Side-chain replacements in a minibinder against an Rv2258c-like winged helix domain

The target is the winged helix-turn-helix domain-containing protein of the S-adenosylmethionine-dependent methyltransferase Rv2258c-like type, from the Terrabacteria group, and may be represented here by a single domain: MTNFNNQEAEDFAEKTLTMLNGAMLGIMMSIGHRTNLFETMAHMEASTSQEIAETAGLNERYVREWLSAMASGGVVEYNVVGHVFQLPVTSRQVV

The starting design is a 70-residue minibinder: PSSLAKLYNELERIASPRPGRAKVINPFLRLFKDALKKKAAEGEDDDDLTAEEMVEGIKPGIVKLLRSPQ

Predicted complex (target, then binder):
């Protein structure tokens, strides 16, 4: 079984993807702080992107994309029922 | 952004399939693209930007989009 080099390439590619996703997520988290999106969500129940954008005083189209990134990165919870996002207690301790 | 997308896609091809891998790149690139379009509409020429200038402008550009009127 000479599968070791393929496994090394797969491991490196996975590690690099994790690093790239982390870098992009870090940029998006910085934006969340600069725009007070995290602070806004910390004081809200699970809410739609429209409700979050209105409360934060921000553009919903782009809040929608920011929320998509946060949910994909596991920072924000997304519930498909009602299309609501929430900043969970565990994320509040870090952000 | 086509270079980042190209690199990302190649890494996905090499990596084992993984359900639930975080997919931050799609919303990130959509914001990045619109931030560049807004800079170009304001008369800035992205063709002459260095990589450092692009990185320096990405966060303020996205913040500007978030603060833009509906």

The site is mostly helical. One stretch of the target, from E10 to T35, offers a nonpolar surface that includes L17, L20, M24, L25, I27, M28 and I31, with polar N21 in its midst, acidic E10 and E14 at one end and basic R34 at the other. A second stretch contributes N59, Y62, E65, A69 and S72. The binder's first helix and the loop after it start out near target E10 to M24, its second helix spans the middle of the site, and its third helix and tail reach target I31, R34 and N59. All structures and changes in binding described here come from computation, and none has been checked by experiment. Replacements are always in the binder, and each trial is made on, and compared with, the best design so far.

Trial 1 makes the replacement K59I in the third helix, and it is predicted to improve binding greatly. The lysine lies against target I27, S30 and I31 and hydrogen bonds to S30, but its positive charge sits close to that of target R34. Isoleucine gives up the hydrogen bond and rests against target I27 and R34. Relief of charge repulsion, with a nonpolar group in a largely nonpolar spot, is the likely benefit. The first helix also adjusts: binder L11 and I14 gain contact with target L20, while binder Y8 lets go of target L17 and N21. K59I is carried forward.

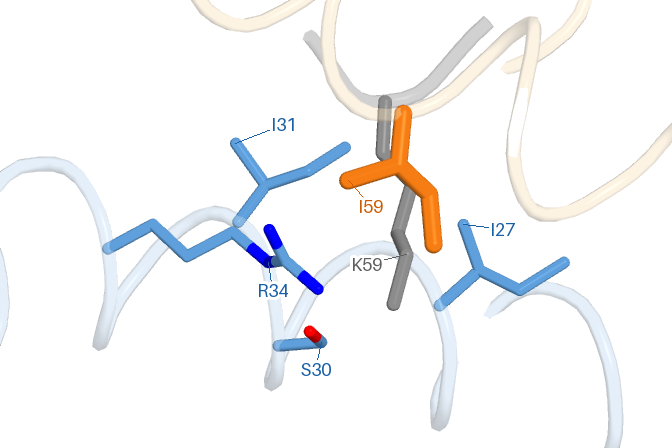
K59I with target I27, S30, I31 and R34; in the close-ups the old side chain is gray, the new one orange and target residues blue. Only one of the repeated predictions is pictured each time, with dashes for its possible hydrogen bonds; the description keeps to bonds found in a majority of the models.

Trial 2 pairs L11I in the first helix with K23P in the loop before the second, and the pair is computed to be favorable. Position 11 loses its contact with target L20. At position 23, proline keeps the backbone hydrogen bond to target S72 and adds packing against that serine. Its ring may also stiffen the loop, although the two replacements cannot be credited separately. Both are kept.

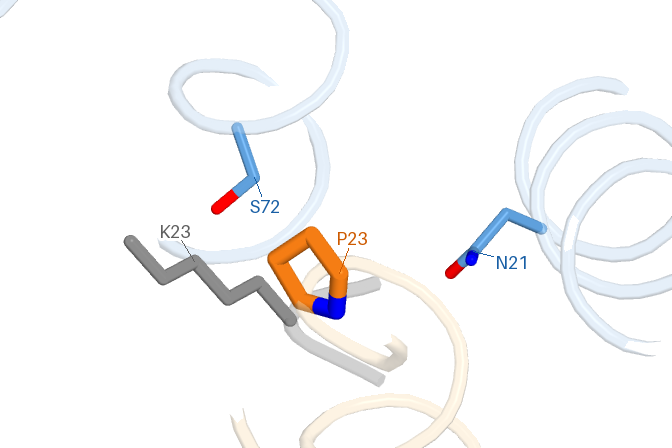
K23P with target N21 and S72.

Trial 3, V24A in the second helix, is predicted to impair binding. Valine fits among target N21, M24, L25 and S72. Alanine retains the backbone hydrogen bond to target N21, but its lone methyl group reaches only target L25. Binder A22 picks up some packing, while binder I14 and R21 lose contacts and binder R30 comes near the like charge of target R61. An underfilled space is a plausible cause, and valine stays.

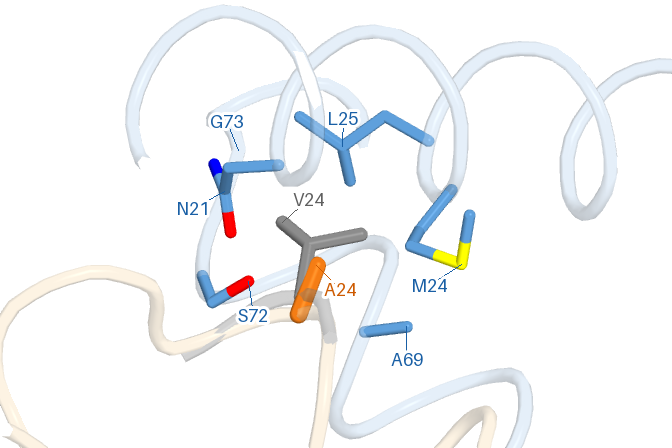
V24A with target N21, M24, L25, A69, S72 and G73.

Trial 4 combines I59F and L65D in the third helix, and the computed effect is strongly unfavorable. Beforehand, binder I59 touches target I27 and R34, and binder L65 lies against target Y62. The variant cannot be placed reliably, so its contacts are unknown. Phenylalanine may be too bulky, or aspartate a poor partner for an aromatic face. Neither is adopted.

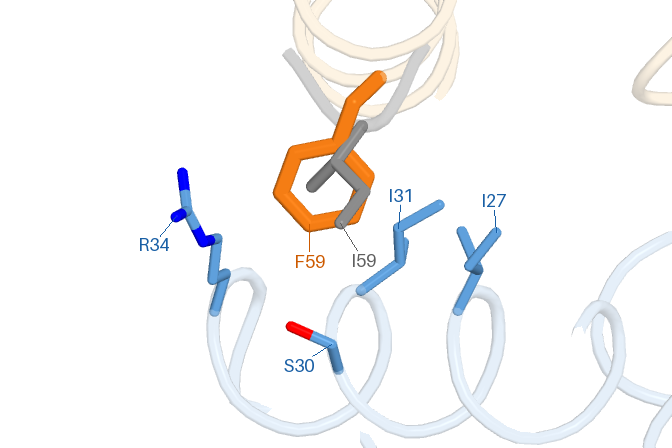
I59F with target I27, S30, I31 and R34.

Trial 5 tests I25V and K37E, both in the second helix, and predicted binding falls sharply. Isoleucine packs against target L20 and N21 and makes a backbone hydrogen bond to the latter, whereas valine, one carbon smaller, holds no lasting contact. The salt bridge from binder R21 to target E14 also disappears. Position 37 stays clear of the target with either side chain, which points toward I25V, though an indirect effect of the charge reversal remains possible. The pair is dropped.

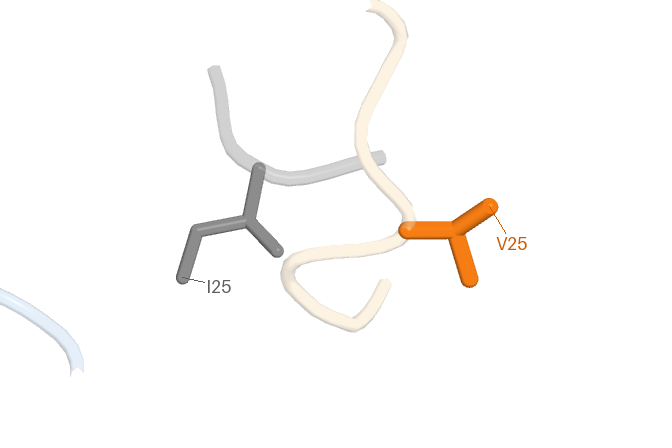
I25V, with the old binder laid onto the new pose and no target residue near enough to draw.

In trial 6, V24I and I25A together are predicted to impair binding severely. The larger residue at 24 keeps the valine's contacts and adds target A69. Alanine at 25, however, leaves target L20 and N21 and touches only target M24, and binder P23 loses its hold on target S72. Extra bulk at one position does not appear to make up for its removal next door. Both are discarded.

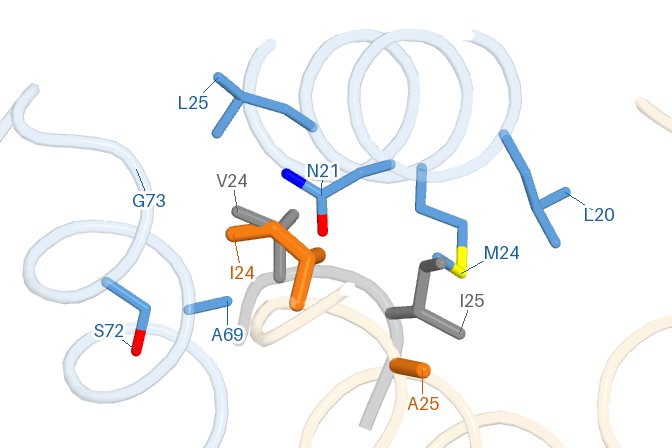
V24I and I25A with target L20, N21, M24, L25, A69, S72 and G73.

Trial 7 introduces A15L in the first helix and R21K in the following loop, a combination computed to be unfavorable. Position 15 only grazes target L17 before and after. Lysine at 21 preserves the salt bridge to target E14 and the backbone hydrogen bond to target N21, and gains contact with target L17, but lacks the arginine's hydrogen bond to target T18. Arginine's broad guanidinium group can serve several partners at once, which may be the difference. Neither replacement is kept.

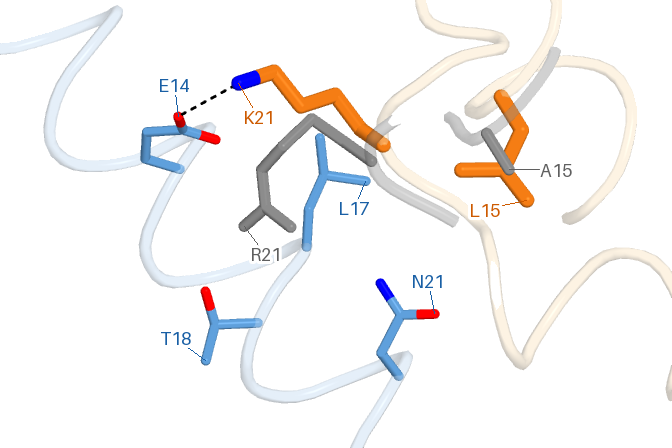
R21K and A15L with target E14, L17, T18 and N21.

Trial 8, Q70V at the end of the tail, leaves predicted binding essentially unchanged. Glutamine rests against target N59 and valine merely brushes it, while binder R21 gains contact with target L17. The terminal side chain seems to contribute little, and glutamine remains.

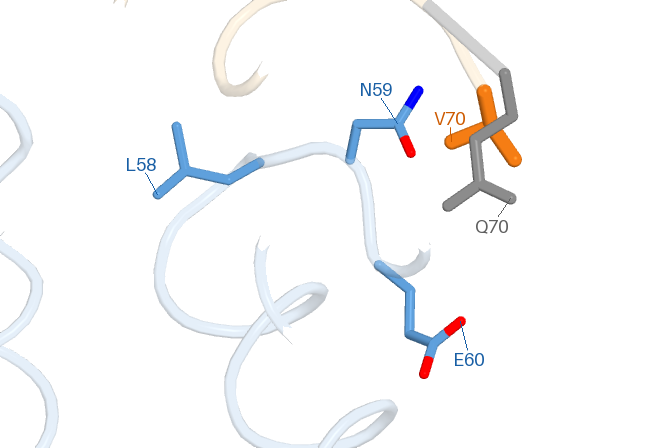
Q70V with target L58, N59 and E60.

Trial 9 joins L31A in the second helix to Q70V, and the result is computed to be highly unfavorable. Binder L31 sits among target M28, Y62 and E65, linking the two stretches of the site, and the variant has no dependable bound arrangement. Because Q70V alone is about neutral, removal of the leucine's nonpolar bulk is the probable cause. The variant is set aside.

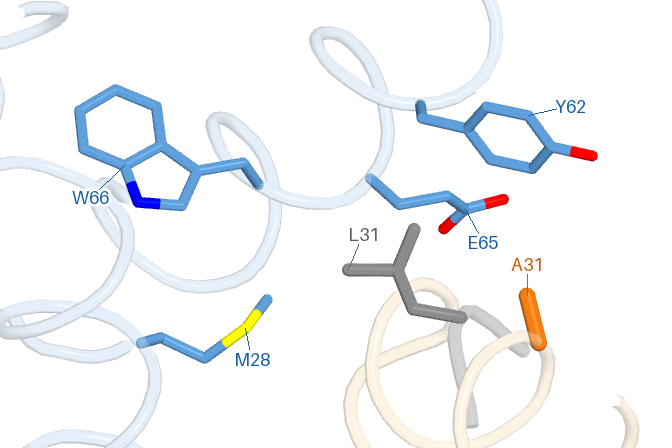
L31A with target M28, Y62, E65 and W66, the variant laid onto the earlier design's pose.

Trial 10 makes P69A in the tail, with no appreciable effect on predicted binding. Both residues hydrogen bond to target N59 through the backbone, so the contact apparently does not depend on the ring. Proline is retained.

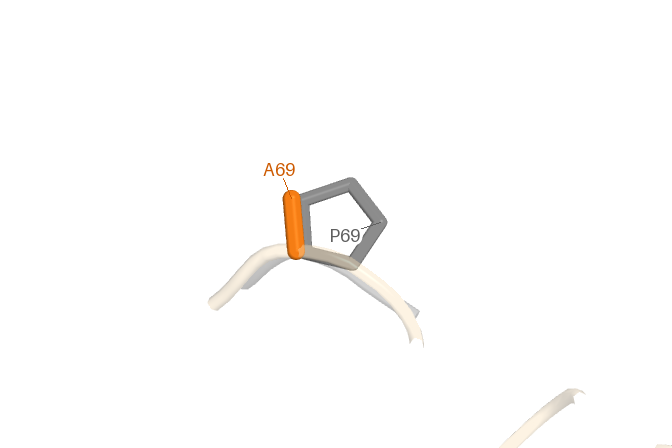
P69A, with no target residue near enough to draw.

Trial 11, E56K in the third helix, is computed to be about neutral. The glutamate makes only glancing contact with target R34, and the lysine has no persistent partner. With so little interaction to lose, even a reversed charge seems tolerated. Glutamate stays.

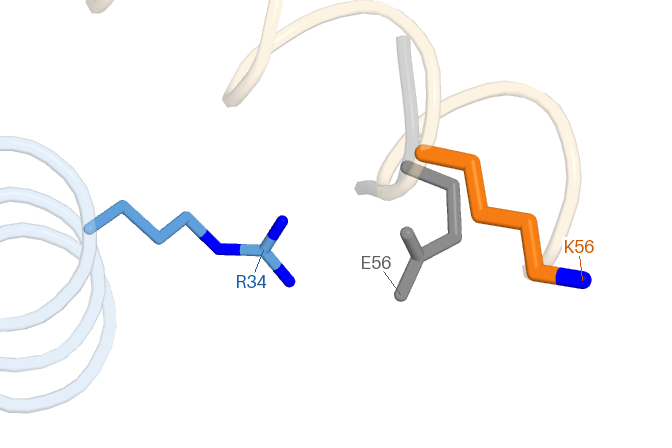
E56K with target R34.

Trial 12 brings I11A in the first helix together with R30F in the second, and is predicted to impair binding substantially. Phenylalanine packs against target R61, Y62 and E65 but cannot form the arginine's salt bridge to E65. Alanine at 11 comes to touch target A13, T16 and L17, and binder L7 and Y8 gain contacts as binder I14 and R18 lose some. The new packing brings no net benefit, perhaps because the acidic target residue has lost its partner, though the changes along the first helix could also matter. Neither is carried forward.

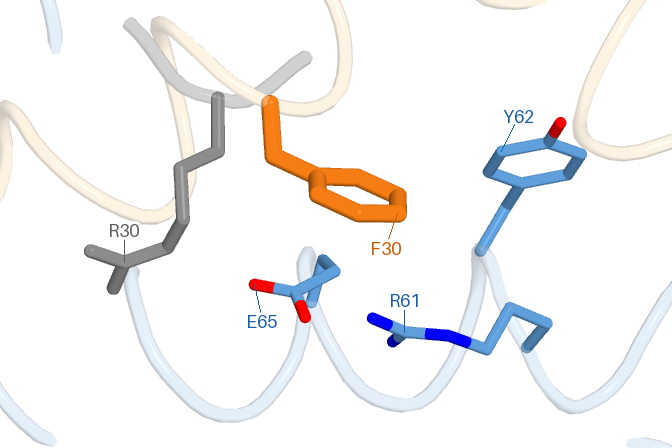
R30F with target R61, Y62 and E65.

For trial 13, I25M in the second helix with L65I in the third, the computed change is markedly unfavorable. Position 65 touches target Y62 either way. Methionine at 25 reaches target N21, M24, L25 and A69, yet loses target L20 and the backbone hydrogen bond to target N21. This suggests that where the residue sits matters more than how much it touches, although L65I may share the cost. The pair is dropped.

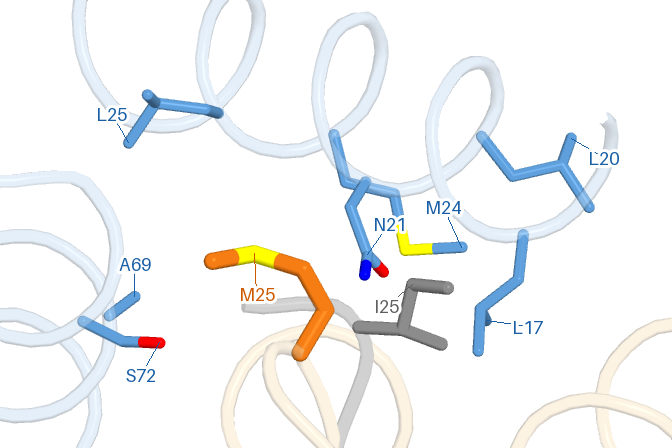
I25M with target L17, L20, N21, M24, L25, A69 and S72.

Trial 14 makes I25Q alone, and it is predicted to impair binding heavily. Glutamine keeps none of the isoleucine's contacts, and the binder shifts on the target: binder Y8 meets target L17, L20 and N21, while binder I14 and R18 leave target L17. This isolates position 25 as sensitive. Valine, alanine, methionine and glutamine all lose both target L20 and the backbone bond to target N21, so isoleucine's particular size and branching probably hold that arrangement in place. It is retained.

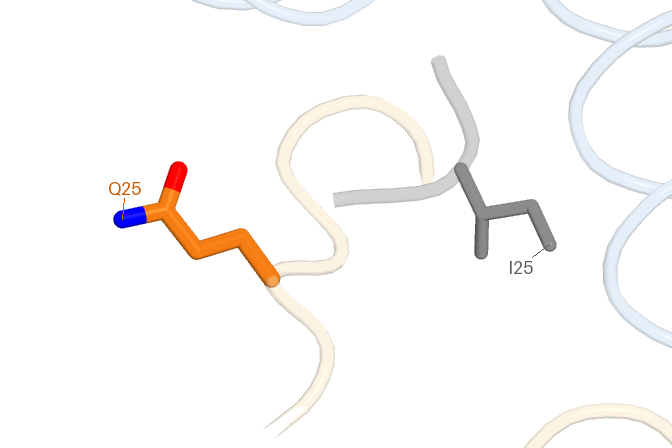
I25Q, with the old binder laid onto the new pose and no target residue near enough to draw.

Trial 15 combines L31H in the second helix with Q70R in the tail, and predicted binding is much weaker. No trustworthy placement emerges, so new contacts cannot be described. A polar, rigid histidine is likely a poor substitute for leucine beside target M28 and Y62, in line with the alanine result, though arginine at 70 is not tested alone. Both are left behind.

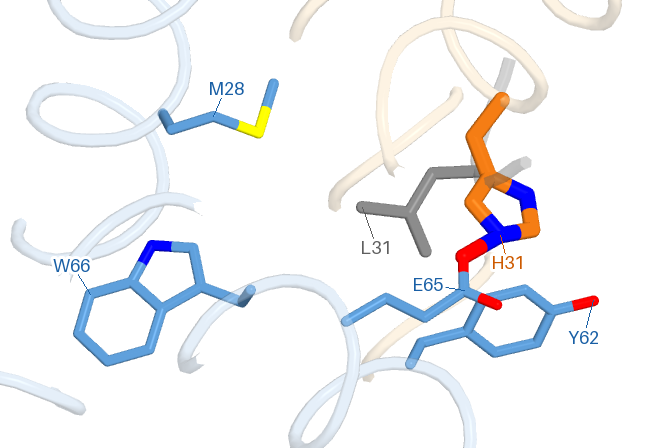
L31H with target M28, Y62, E65 and W66.

In trial 16, R21N in the loop and L66Y in the third helix are computed to be very unfavorable. Tyrosine keeps the leucine's contacts with target T35, Y62 and V63, extends to target I31, L37 and W66, and hydrogen bonds to the backbone of target Y62. The short, neutral asparagine, however, loses the salt bridge to target E14 and the hydrogen bonds to target T18 and N21. Binder P23 and V24 also come away from target S72. The lost polar network is a reasonable explanation, but crowding by the tyrosine cannot be excluded. Neither is adopted.

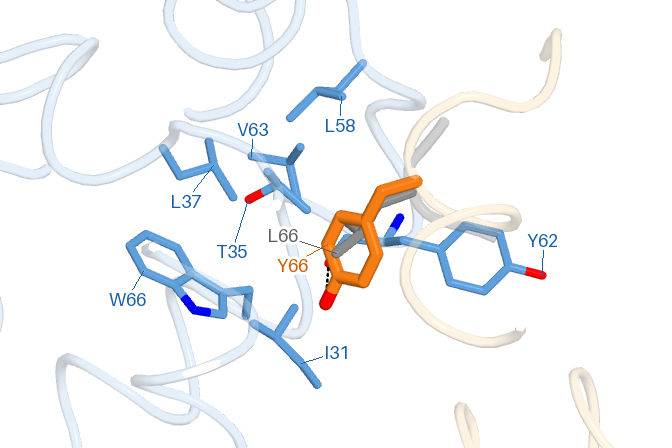
L66Y with target I31, T35, L37, L58, Y62, V63 and W66.

Trial 17 places G57S and P60E in the third helix, and together they are predicted to improve binding. Neither original residue has a steady contact with the target, nor does the serine. The new glutamate forms a salt bridge to target R34, binder E56 now forms one too, and binder I59 gains packing against target I31. Charge pairing probably helps, and replacing glycine and proline, which both tend to disrupt helices, may steady this segment. Their shares are not separated, and both are carried forward.

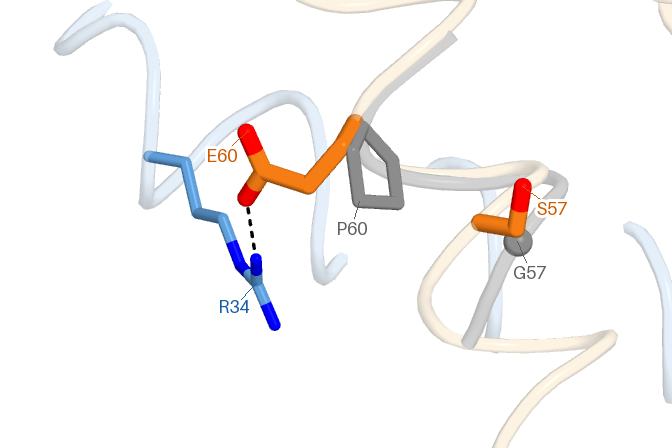
P60E and G57S with target R34.

Trial 18 tests R18K in the loop with E60L in the third helix, and is predicted to impair binding by a wide margin. Arginine at 18 bridges to target E10 and lies against target L17, whereas lysine pairs with target E14 instead. Leucine at 60 gives up the salt bridge and hardly reaches target R34. Binder R21 also loses its hydrogen bonds to target T18 and N21. Polar contacts are disturbed at both ends of the interface, and either could account for the decline. The pair is discarded.

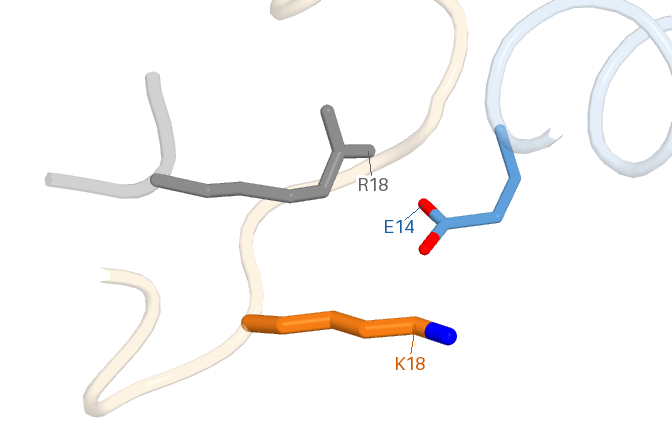
R18K with target E14, the old binder laid onto the new pose.

Trial 19, E56Q with L66V in the third helix, makes little difference to computed binding. Glutamine loses the salt bridge to target R34. Valine keeps target T35 and the backbone hydrogen bond to target N59, trading target Y62 and V63 for L58. Binder R21 loses its bond to target T18, and binder I59 its contact with target I31. The contacts do not explain why these losses cost so little, though binder E60 may be partner enough for target R34. The best design so far is unchanged.

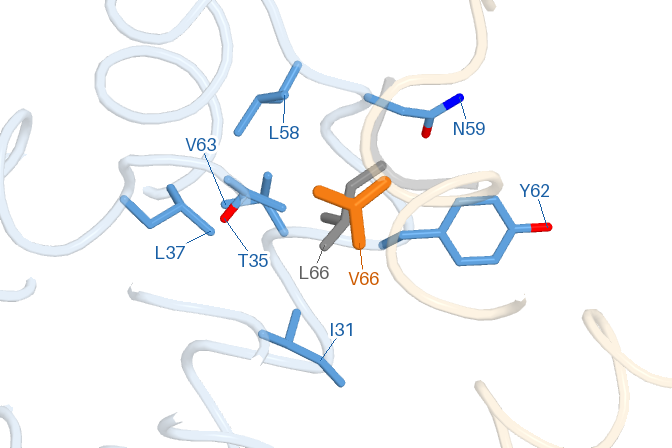
L66V with target I31, T35, L37, L58, N59, Y62 and V63.

The best design overall comes from trial 17 and carries L11I, K23P, G57S, K59I and P60E. It is predicted to bind far better than the starting design, and its interface is modelled with confidence. Its sequence is: PSSLAKLYNEIERIASPRPGRAPVINPFLRLFKDALKKKAAEGEDDDDLTAEEMVESIIEGIVKLLRSPQ

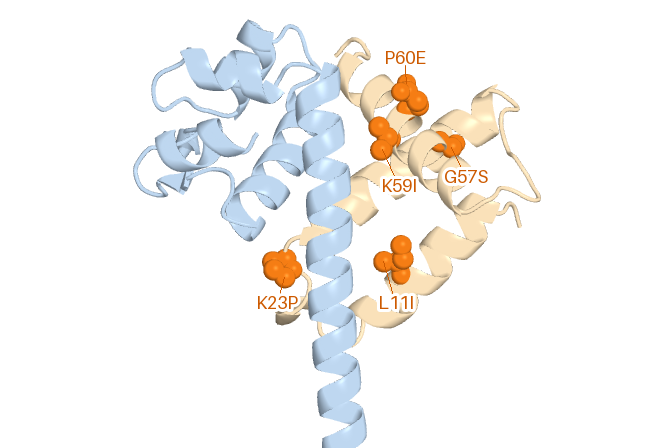
The whole final complex, with the target pale blue, the binder pale orange and side chains that differ from the start as orange spheres.

The predictions favor a closely fitted nonpolar center on the binder's second helix. Isoleucine at 25 packs against target L20 and N21, valine at 24 fills the space by target M24, L25 and S72, and leucine at 31 lies between target M28 and Y62. Smaller or polar side chains at these positions are best avoided, and methionine shows no promise at 25. Near target I27, I31 and R34, the predictions favor isoleucine over lysine at binder position 59, with glutamate at 60 to meet the arginine's charge. A proline at 23, against target S72, also belongs to a favorable pair.

Around that center, the favored design has arginines at 18, 21 and 30 facing target E10, E14 and E65, although the evidence for each comes from paired replacements. Binder positions 56, 69 and 70 appear more tolerant, as does 66 toward a smaller aliphatic residue. Added packing is not favored in any variant that also gives up a salt bridge to these acidic residues or the backbone hold of binder I25 on target N21.